# Designing a nanobody against an MmcQ/YjbR family protein

The target is a bacterial DNA-binding protein of the MmcQ/YjbR family.

Target sequence: MSSPAEKLRRELDAVPGLRGRGPVSYDYGKWVDGTHHLLVTLFGERSAEEIGFLEIVGEGAEARGWGLPLAPQNPWGMQARLERAEEYLRRLLAAVEAATSQSR

Starting nanobody, numbered sequentially along the chain: QVQLVESGGGLVQAGGSLRLSCAVSGRTFSDLAMGWFRQAPGKEREFVAGISGSGGRTYVADSAKGRFTISRDNAKNSVYLQMDSLKPEDTALYYCAAYDDRFNFIGVSQELYAYWGQGTQVTVSS

The two are predicted to dock like this:
């Protein structure tokens, strides 16, 4: 069974591939859906962690990657959102690793 | 050697109230997020309520929202679960749990909790 940290790391590790592939709304949407589900499982519905993630990646059509600007430098586009999501998930991973570390 | 000791369980009539307490030792209390879980016979253990190490964030499961309140008293190294409007389906063994909270989040998955108490029984009669 994967630990919470391993599950979160897996979602984080997928981001470089998504950022490097260009405008693939389906892959973006799949990743957003899986990551959103994981965050709800770990932190609960309507938690600050879920809300913060959704503020970055979008909801509804945007969460599926629909209508997002494709230019890499556009701050509201898919690439910029993936960059911010990567940093957000790194912070959450650090928190989960601290919580699940054995005491010293 | 973190120790968590629950108390305050017992038998209560539906509609009544109980306050559970959990005393914590062996670690700086303010470094710990605290949670309450419960397990009814034949059911999986489920999250009830959690409070961050700072005490600034709380989260209550939907089944208990509006009826249960979690709080902490750092001077007494204790966390509390105030349970009001109790129902027979609240009958369960209630566990206090904790993890080291360096980033002030509230976990609802039991896999995030490193330290566990032995549990205190709550029985709600109709």
């Amino acid at each position: 069974m994967s630990s919470p940290a391993e599950k979160l790391r897996r979602e984080l590790d997928a981001v470089p591939g998504l950022r490097g592939r260009g405008p693939v709304s389906y892959d973006y949407g799949k990743w957003v859906d899986g990551t959103h589900h994981l965050l709800v499982t770990l932190f609960g519905e309507r938690s600050a962690e879920e809300i913060g993630f959704l503020e970055i990646v979008g909801e509804g059509a945007e969460a599926r990657g629909w209508g997002l600007p494709l230019a890499p430098q556009n701050p509201w586009g898919m690439q910029a959102r993936l960059e911010r999501a990567e940093e957000y998930l790194r912070r959450l991973l650090a928190a989960v690793e601290a919580a699940t570390s054995q005491s010293r | 050697q973190v120790q968590l000791v629950e108390s305050g369980g017992g038998l209560v009539q539906a509609g009544g109230s109980l306050r559970l307490s959990c005393a914590v030792s062996g670690r700086t209390f303010s470094d710990l997020a605290m949670g309450w879980f419960r397990q009814a016979p034949g059911k999986e253990r489920e999250f009830v309520a959690g409070i961050s190490g700072s005490g600034g964030r709380t989260y209550v499961a939907d089944s208990a929202k509006g009826r249960f309140t979690i709080s902490r008293d750092n001077a007494k190294n204790s966390v509390y679960l105030q349970m009001d409007s109790l129902k027979p389906e609240d009958t369960a063994l209630y566990y206090c749990a904790a993890y080291d909270d360096r980033f002030n989040f509230i976990g609802v998955s039991q896999e995030l909790y490193a330290y566990w108490g032995q549990g205190t029984q709550v029985t709600v009669s109709s």

All structures and changes in binding described here are predictions, not measurements.

## CDR3 and the flanking loops

In the nanobody's CDR3, Y99 rests on target A99, while V108 forms a backbone hydrogen bond with target L42 and packs against F43 and G44. What happens with Y99->R and V108->S together?

The variant is a much poorer predicted binder than the starting design, which remains the reference, the best design so far. No reliable pose emerges. Both mutations put more polar side chains against nonpolar surface, so either could be responsible.

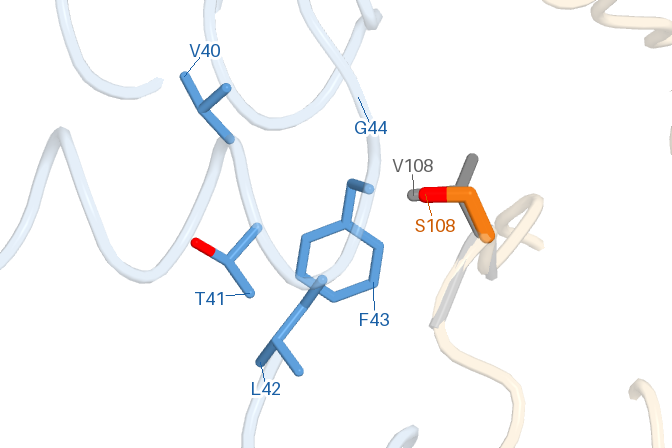
V108->S, laid onto the starting pose beside target V40 to G44, with the old side chain gray, the new one orange and target residues blue. These views use one predicted model apiece and draw its polar contacts as dashes; a bond that most other predictions lack is treated as absent in the text.

The nanobody's M34, in CDR1, makes no steady target contact, and its I106, in CDR3, only grazes target L42, F43 and E49. How does the design respond to M34->V with I106->V?

It is a better predicted binder and becomes the reference, carrying both mutations forward. V34 stays clear of the target, and V106 brushes just L42 and F43. The contacts do not explain the gain, and neither mutation can be credited alone.

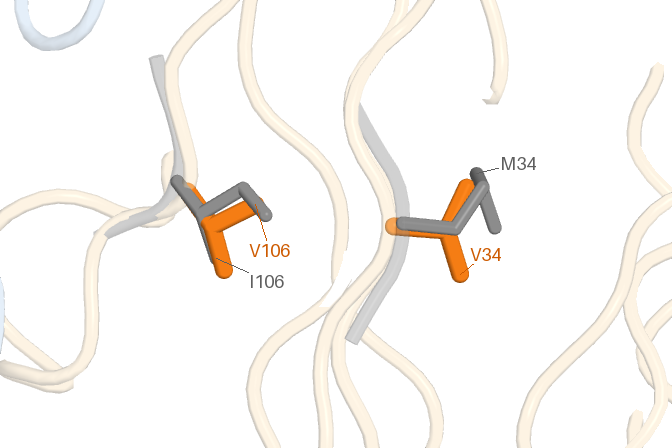
I106->V and M34->V, with no target residue close enough to be drawn.

In CDR2, the nanobody's R57 forms a salt bridge with target E49. What does R57->N do?

This round gives a poorer predicted binder. N57 has no steady contact with the target. Asparagine is shorter than arginine and uncharged, so the lost salt bridge plausibly contributes.

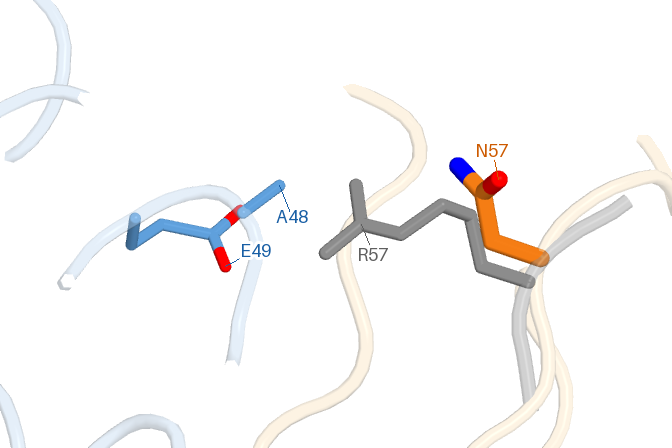
R57->N near target A48 and E49.

## The nonpolar patch and its rim

L112 in the nanobody's CDR3 lies against target P4, L42 and V96, helical residues far apart in sequence. How does L112->V fare?

The result is a much poorer predicted binder, with no dependable pose. Valine is also hydrophobic, but it is shorter and branches next to the backbone, so it probably cannot span the patch as leucine does.

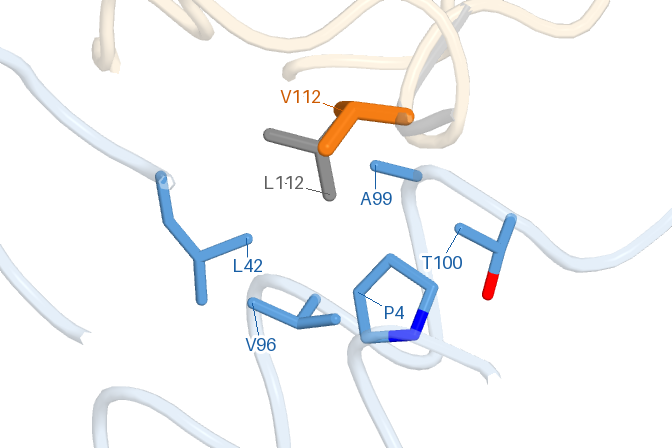
L112->V, laid onto the reference's pose among target P4, L42 and V96.

The nanobody's V108 pairs its backbone with target L42 and its side chain with F43 and G44. What follows from V108->P?

This variant is a far poorer predicted binder, and it cannot be placed on the target with confidence. Proline lacks a backbone NH and restricts the loop's shape, either of which could upset the pairing with L42.

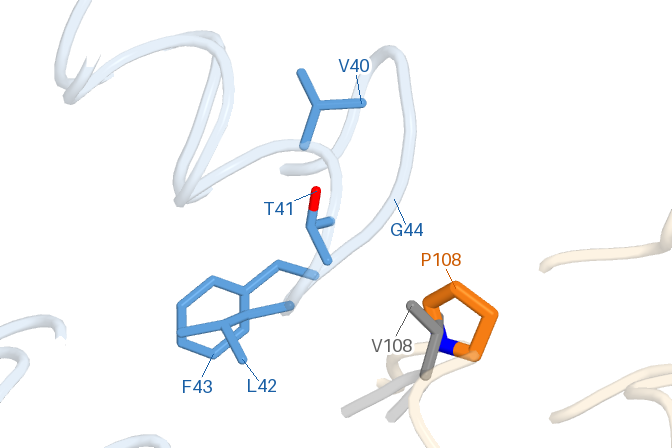
V108->P beside target V40 to G44.

The nanobody's R57 pairs with target E49, and its CDR3 residue F105 packs against target F43 and A95. What comes of combining R57->E with F105->I?

Predicted binding is about the same, and the reference stays. E57 makes no steady contact, while I105 keeps F43 and trades A95 for E49. Elsewhere, the nanobody's Y59 gains target S47, and its L112 loses target L42. The salt bridge thus seems dispensable in this combination, perhaps because the rearranged packing compensates.

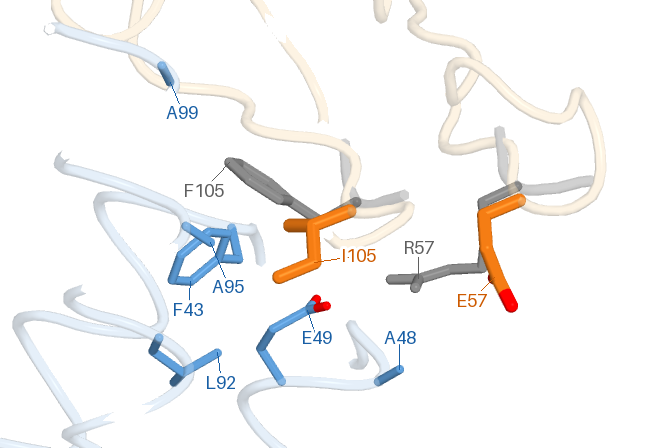
F105->I and R57->E near target F43, E49 and A95.

Threonine has nearly the shape of valine, with a hydroxyl in place of a methyl group. What does V108->T do at the nanobody's contact with target L42, F43 and G44?

It makes a much poorer predicted binder, for which no convincing pose appears. With size hardly changed, polarity is the likely cause: a hydroxyl pressed against F43 would give up water and probably find no partner in return.

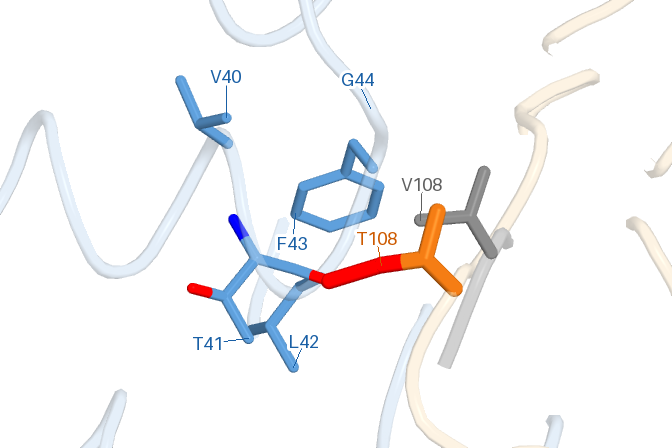
V108->T beside target V40 to G44.

What about L112->F, which puts an aromatic ring where the nanobody's leucine meets target P4, L42 and V96?

The design is a poorer predicted binder, although F112 touches the same residues. Its neighbors shift: nanobody F103 leaves target A94 and gains A98, and nanobody F105 gains target V96. The larger ring may displace the loop a little. With valine also unfavorable, this site seems to select for shape as well as hydrophobicity.

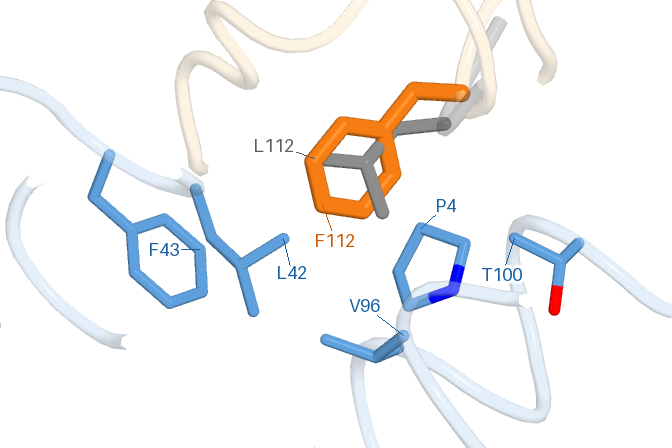
L112->F among target P4, L42, F43 and V96.

The nanobody's F105 lies on target F43 and A95. How much does F105->V change?

The variant is neither a better nor a poorer predicted binder to any clear degree, so the reference is kept. Like isoleucine earlier, V105 holds F43 and touches E49 instead of A95. A nonpolar contact with F43 appears sufficient here, without any need for a ring.

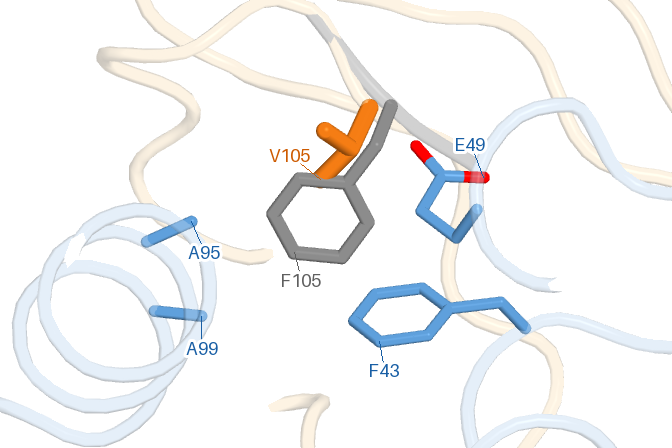
F105->V near target F43, E49 and A95.

The next round pairs R57->D, at the nanobody's salt bridge to target E49, with A114->S in CDR3, where alanine only skims target A99. Where does that leave the design?

It is a poorer predicted binder. S114 gains a hydrogen bond to the backbone of target A99, but D57 has no steady contact. Losing the salt bridge may contribute, though glutamate at 57 was tolerated alongside F105->I, and a cost from the serine cannot be excluded.

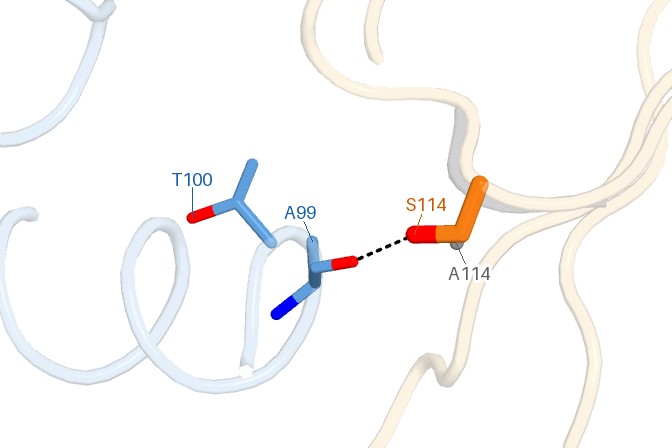
A114->S beside target A99 and T100.

In CDR2, the nanobody's Y59 packs against target G44 and hydrogen-bonds to the backbone of E45. What happens when Y59->N accompanies L112->F, at the leucine that meets target P4, L42 and V96?

Together they give a much poorer predicted binder. N59 bonds to the backbone of target F43 instead, and F112 adds F43 to its contacts. Nanobody F103 and F105 shift as they did with L112->F alone, and nanobody E111 gains a salt bridge with target K7. Since L112->F alone cost less, the tyrosine's hold on the G44 and E45 loop probably matters.

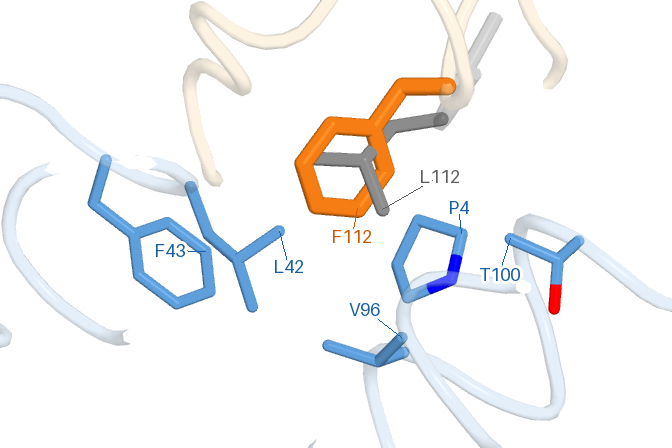
L112->F among target P4, L42, F43 and V96.

## The target's last helix and tail

The nanobody's Y99 rests on target A99, near the end of the last helix. What is the effect of Y99->H?

This is a better predicted binder, and it becomes the reference, adding H99 to V34 and V106. Histidine keeps the contact with A99. Nanobody D100 and F103 now pack against target A98, and the backbone of nanobody A114 hydrogen-bonds to target Q102. The smaller ring may let CDR3 settle closer to the helix and its tail.

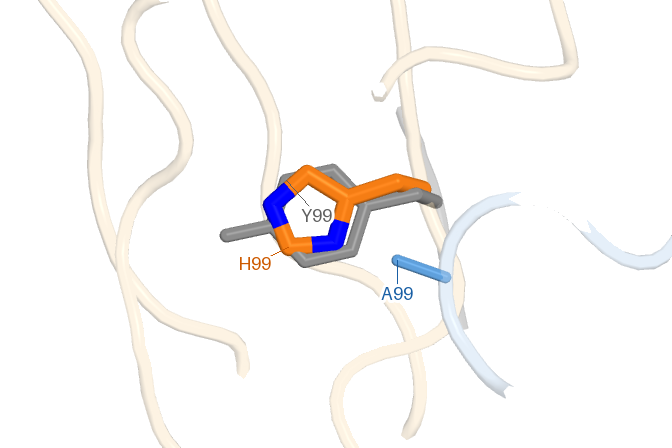
Y99->H against target A99.

With the nanobody's H99 on target A99 and its L112 on target P4, L42 and V96, how do H99->R and L112->V fare together?

The pair yields a far poorer predicted binder with no trustworthy pose. L112->V did as much by itself, so this round says little about arginine at 99, which has appeared only alongside another mutation.

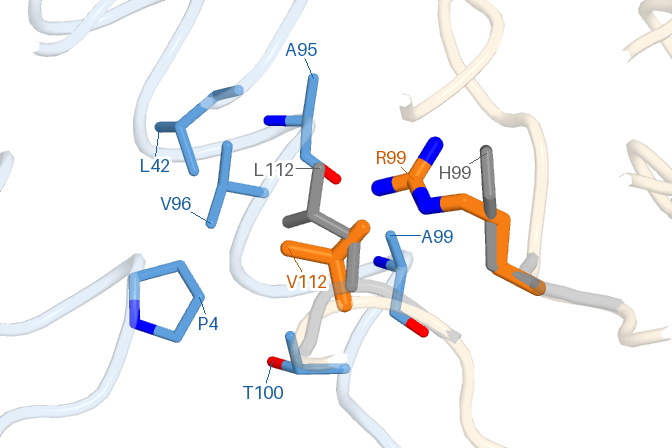
L112->V and H99->R, laid onto the reference's pose near target P4, L42, V96 and A99.

Two CDR3 residues touch the target only lightly: the nanobody's R102 at target A98, and its V106 at target L42 and F43. What do R102->I and V106->Y bring?

They make a much poorer predicted binder, and its position on the target is unresolved. Tyrosine may be too bulky where valine and isoleucine fit, or isoleucine may suit the possibly exposed position 102 badly. The two effects cannot be separated.

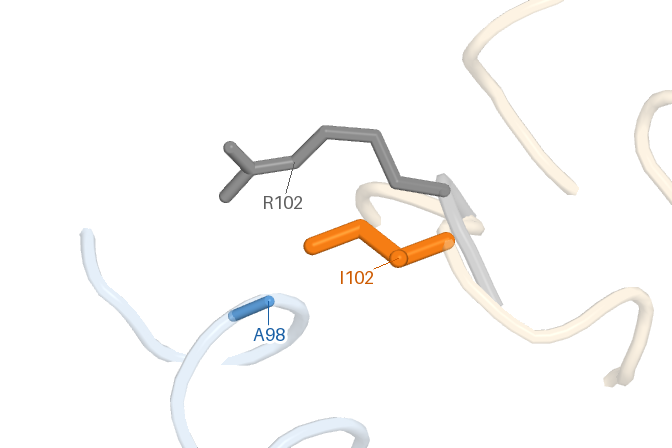
R102->I near target A98.

In CDR1, the nanobody's R27 grazes target S103, and in CDR3 its D100 packs against target A98. What results from R27->H with D100->E?

The variant is a much poorer predicted binder. H27 packs against S103 and E100 stays on A98, while nanobody F103 loses its contact with A98. The longer glutamate might disturb the loop, but these modest contact changes hardly account for so large a drop.

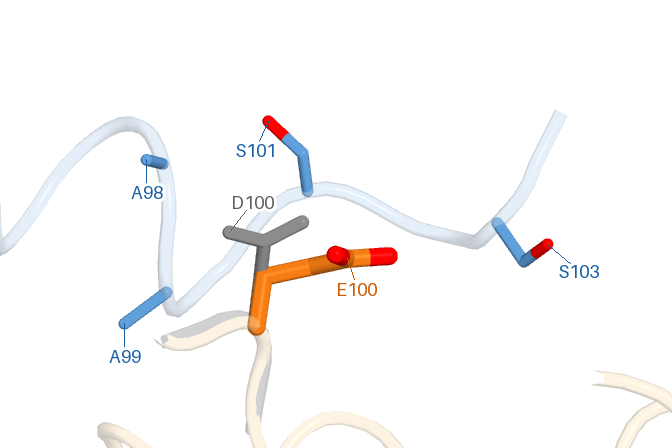
D100->E near target A98, A99, S101 and S103.

The backbone of nanobody A114 hydrogen-bonds to target Q102, and nanobody Y115 packs against Q102 while bonding to the backbone of S103. How does this contact respond to A114->Y and Y115->H?

The design is a poorer predicted binder. Y114 packs against Q102 without the hydrogen bond, and H115 merely brushes target R104. Moving the aromatic bulk along by a residue probably loosens the polar hold on the tail.

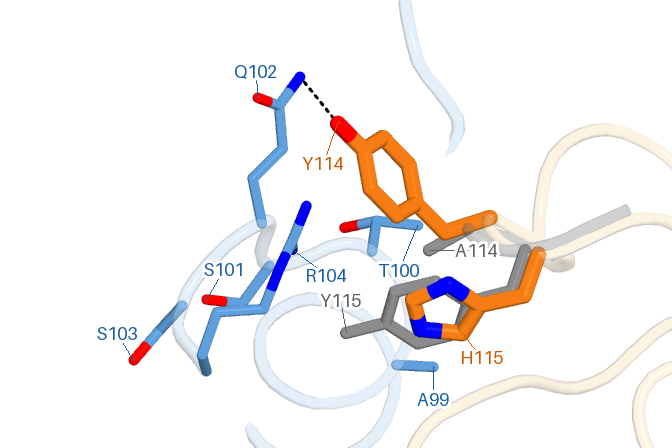
A114->Y and Y115->H along target A99 to R104.

## The turn around target G44

Nanobody Y59 contacts target G44 and the backbone of E45, while nanobody V108 bonds to the backbone of target L42 and packs against F43 and G44. What do Y59->R and V108->L do together?

They give a poorer predicted binder. L108 keeps valine's contacts, and R59 bonds to the backbones of target F43 and E45 but no longer packs on G44. Nanobody R27 gains a hydrogen bond to target S103, and nanobody D62 is no longer close to the like-charged target E45. These apparent gains may not offset the lost tyrosine ring, though leucine's extra bulk could also contribute.

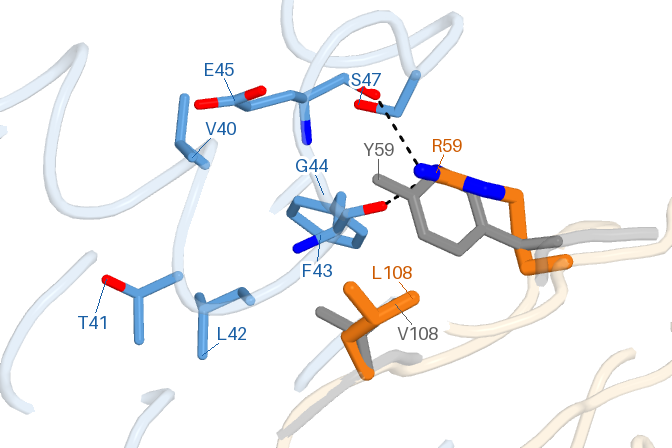
V108->L and Y59->R along target V40 to S47.

The nanobody's G53, in CDR2, has no steady target contact, whereas its V108 meets target L42, F43 and G44. What comes of G53->W with V108->A?

This design is a much poorer predicted binder. W53 makes no steady contact either, and A108 keeps the backbone bond and F43 but loses G44. Alanine may underfill the site, or replacing a flexible glycine with tryptophan may distort CDR2.

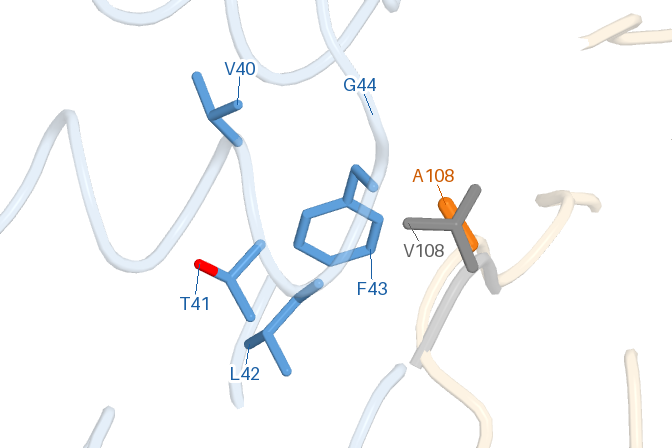
V108->A beside target V40 to G44.

## The interface as a whole

The best design carries M34->V, Y99->H and I106->V. It is a much better predicted binder than the starting nanobody, and its interface is modelled with moderate confidence.

Final sequence: QVQLVESGGGLVQAGGSLRLSCAVSGRTFSDLAVGWFRQAPGKEREFVAGISGSGGRTYVADSAKGRFTISRDNAKNSVYLQMDSLKPEDTALYYCAAHDDRFNFVGVSQELYAYWGQGTQVTVSS

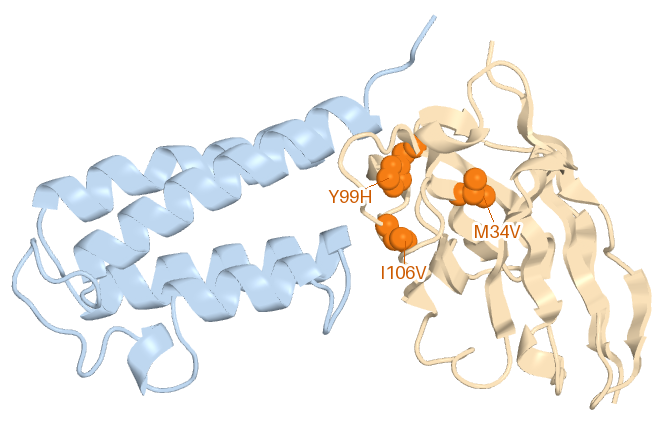
The final complex, with the target pale blue, the nanobody pale orange and the side chains that differ from the start as orange spheres.

The predictions favor a CDR3 that fits closely over the target's nonpolar patch, with nanobody positions 108 and 112 carrying the clearest demands. Valine suits 108, packing against target F43 and G44 while its backbone bonds to L42; threonine and proline there are strongly disfavored. Leucine suits 112, spanning target P4, L42 and V96 better than the shorter valine or bulkier phenylalanine. Nanobody position 105 is more forgiving, accepting several nonpolar side chains against target F43.

Along the target's last helix and tail, the predictions prefer histidine to tyrosine at nanobody position 99, with D100 and F103 lying on target A98. They also support keeping the nanobody's A114 and Y115 against target Q102 and S103, and its V34 and V106 as a pair, though the evidence for these comes from combined mutations. In CDR2, they favor Y59 over target G44 and, less firmly, R57 opposite target E49. Above all, they argue against adding polarity or changing side-chain size at the tightest nonpolar contacts, and against assuming that a new hydrogen bond or salt bridge elsewhere will repay lost packing.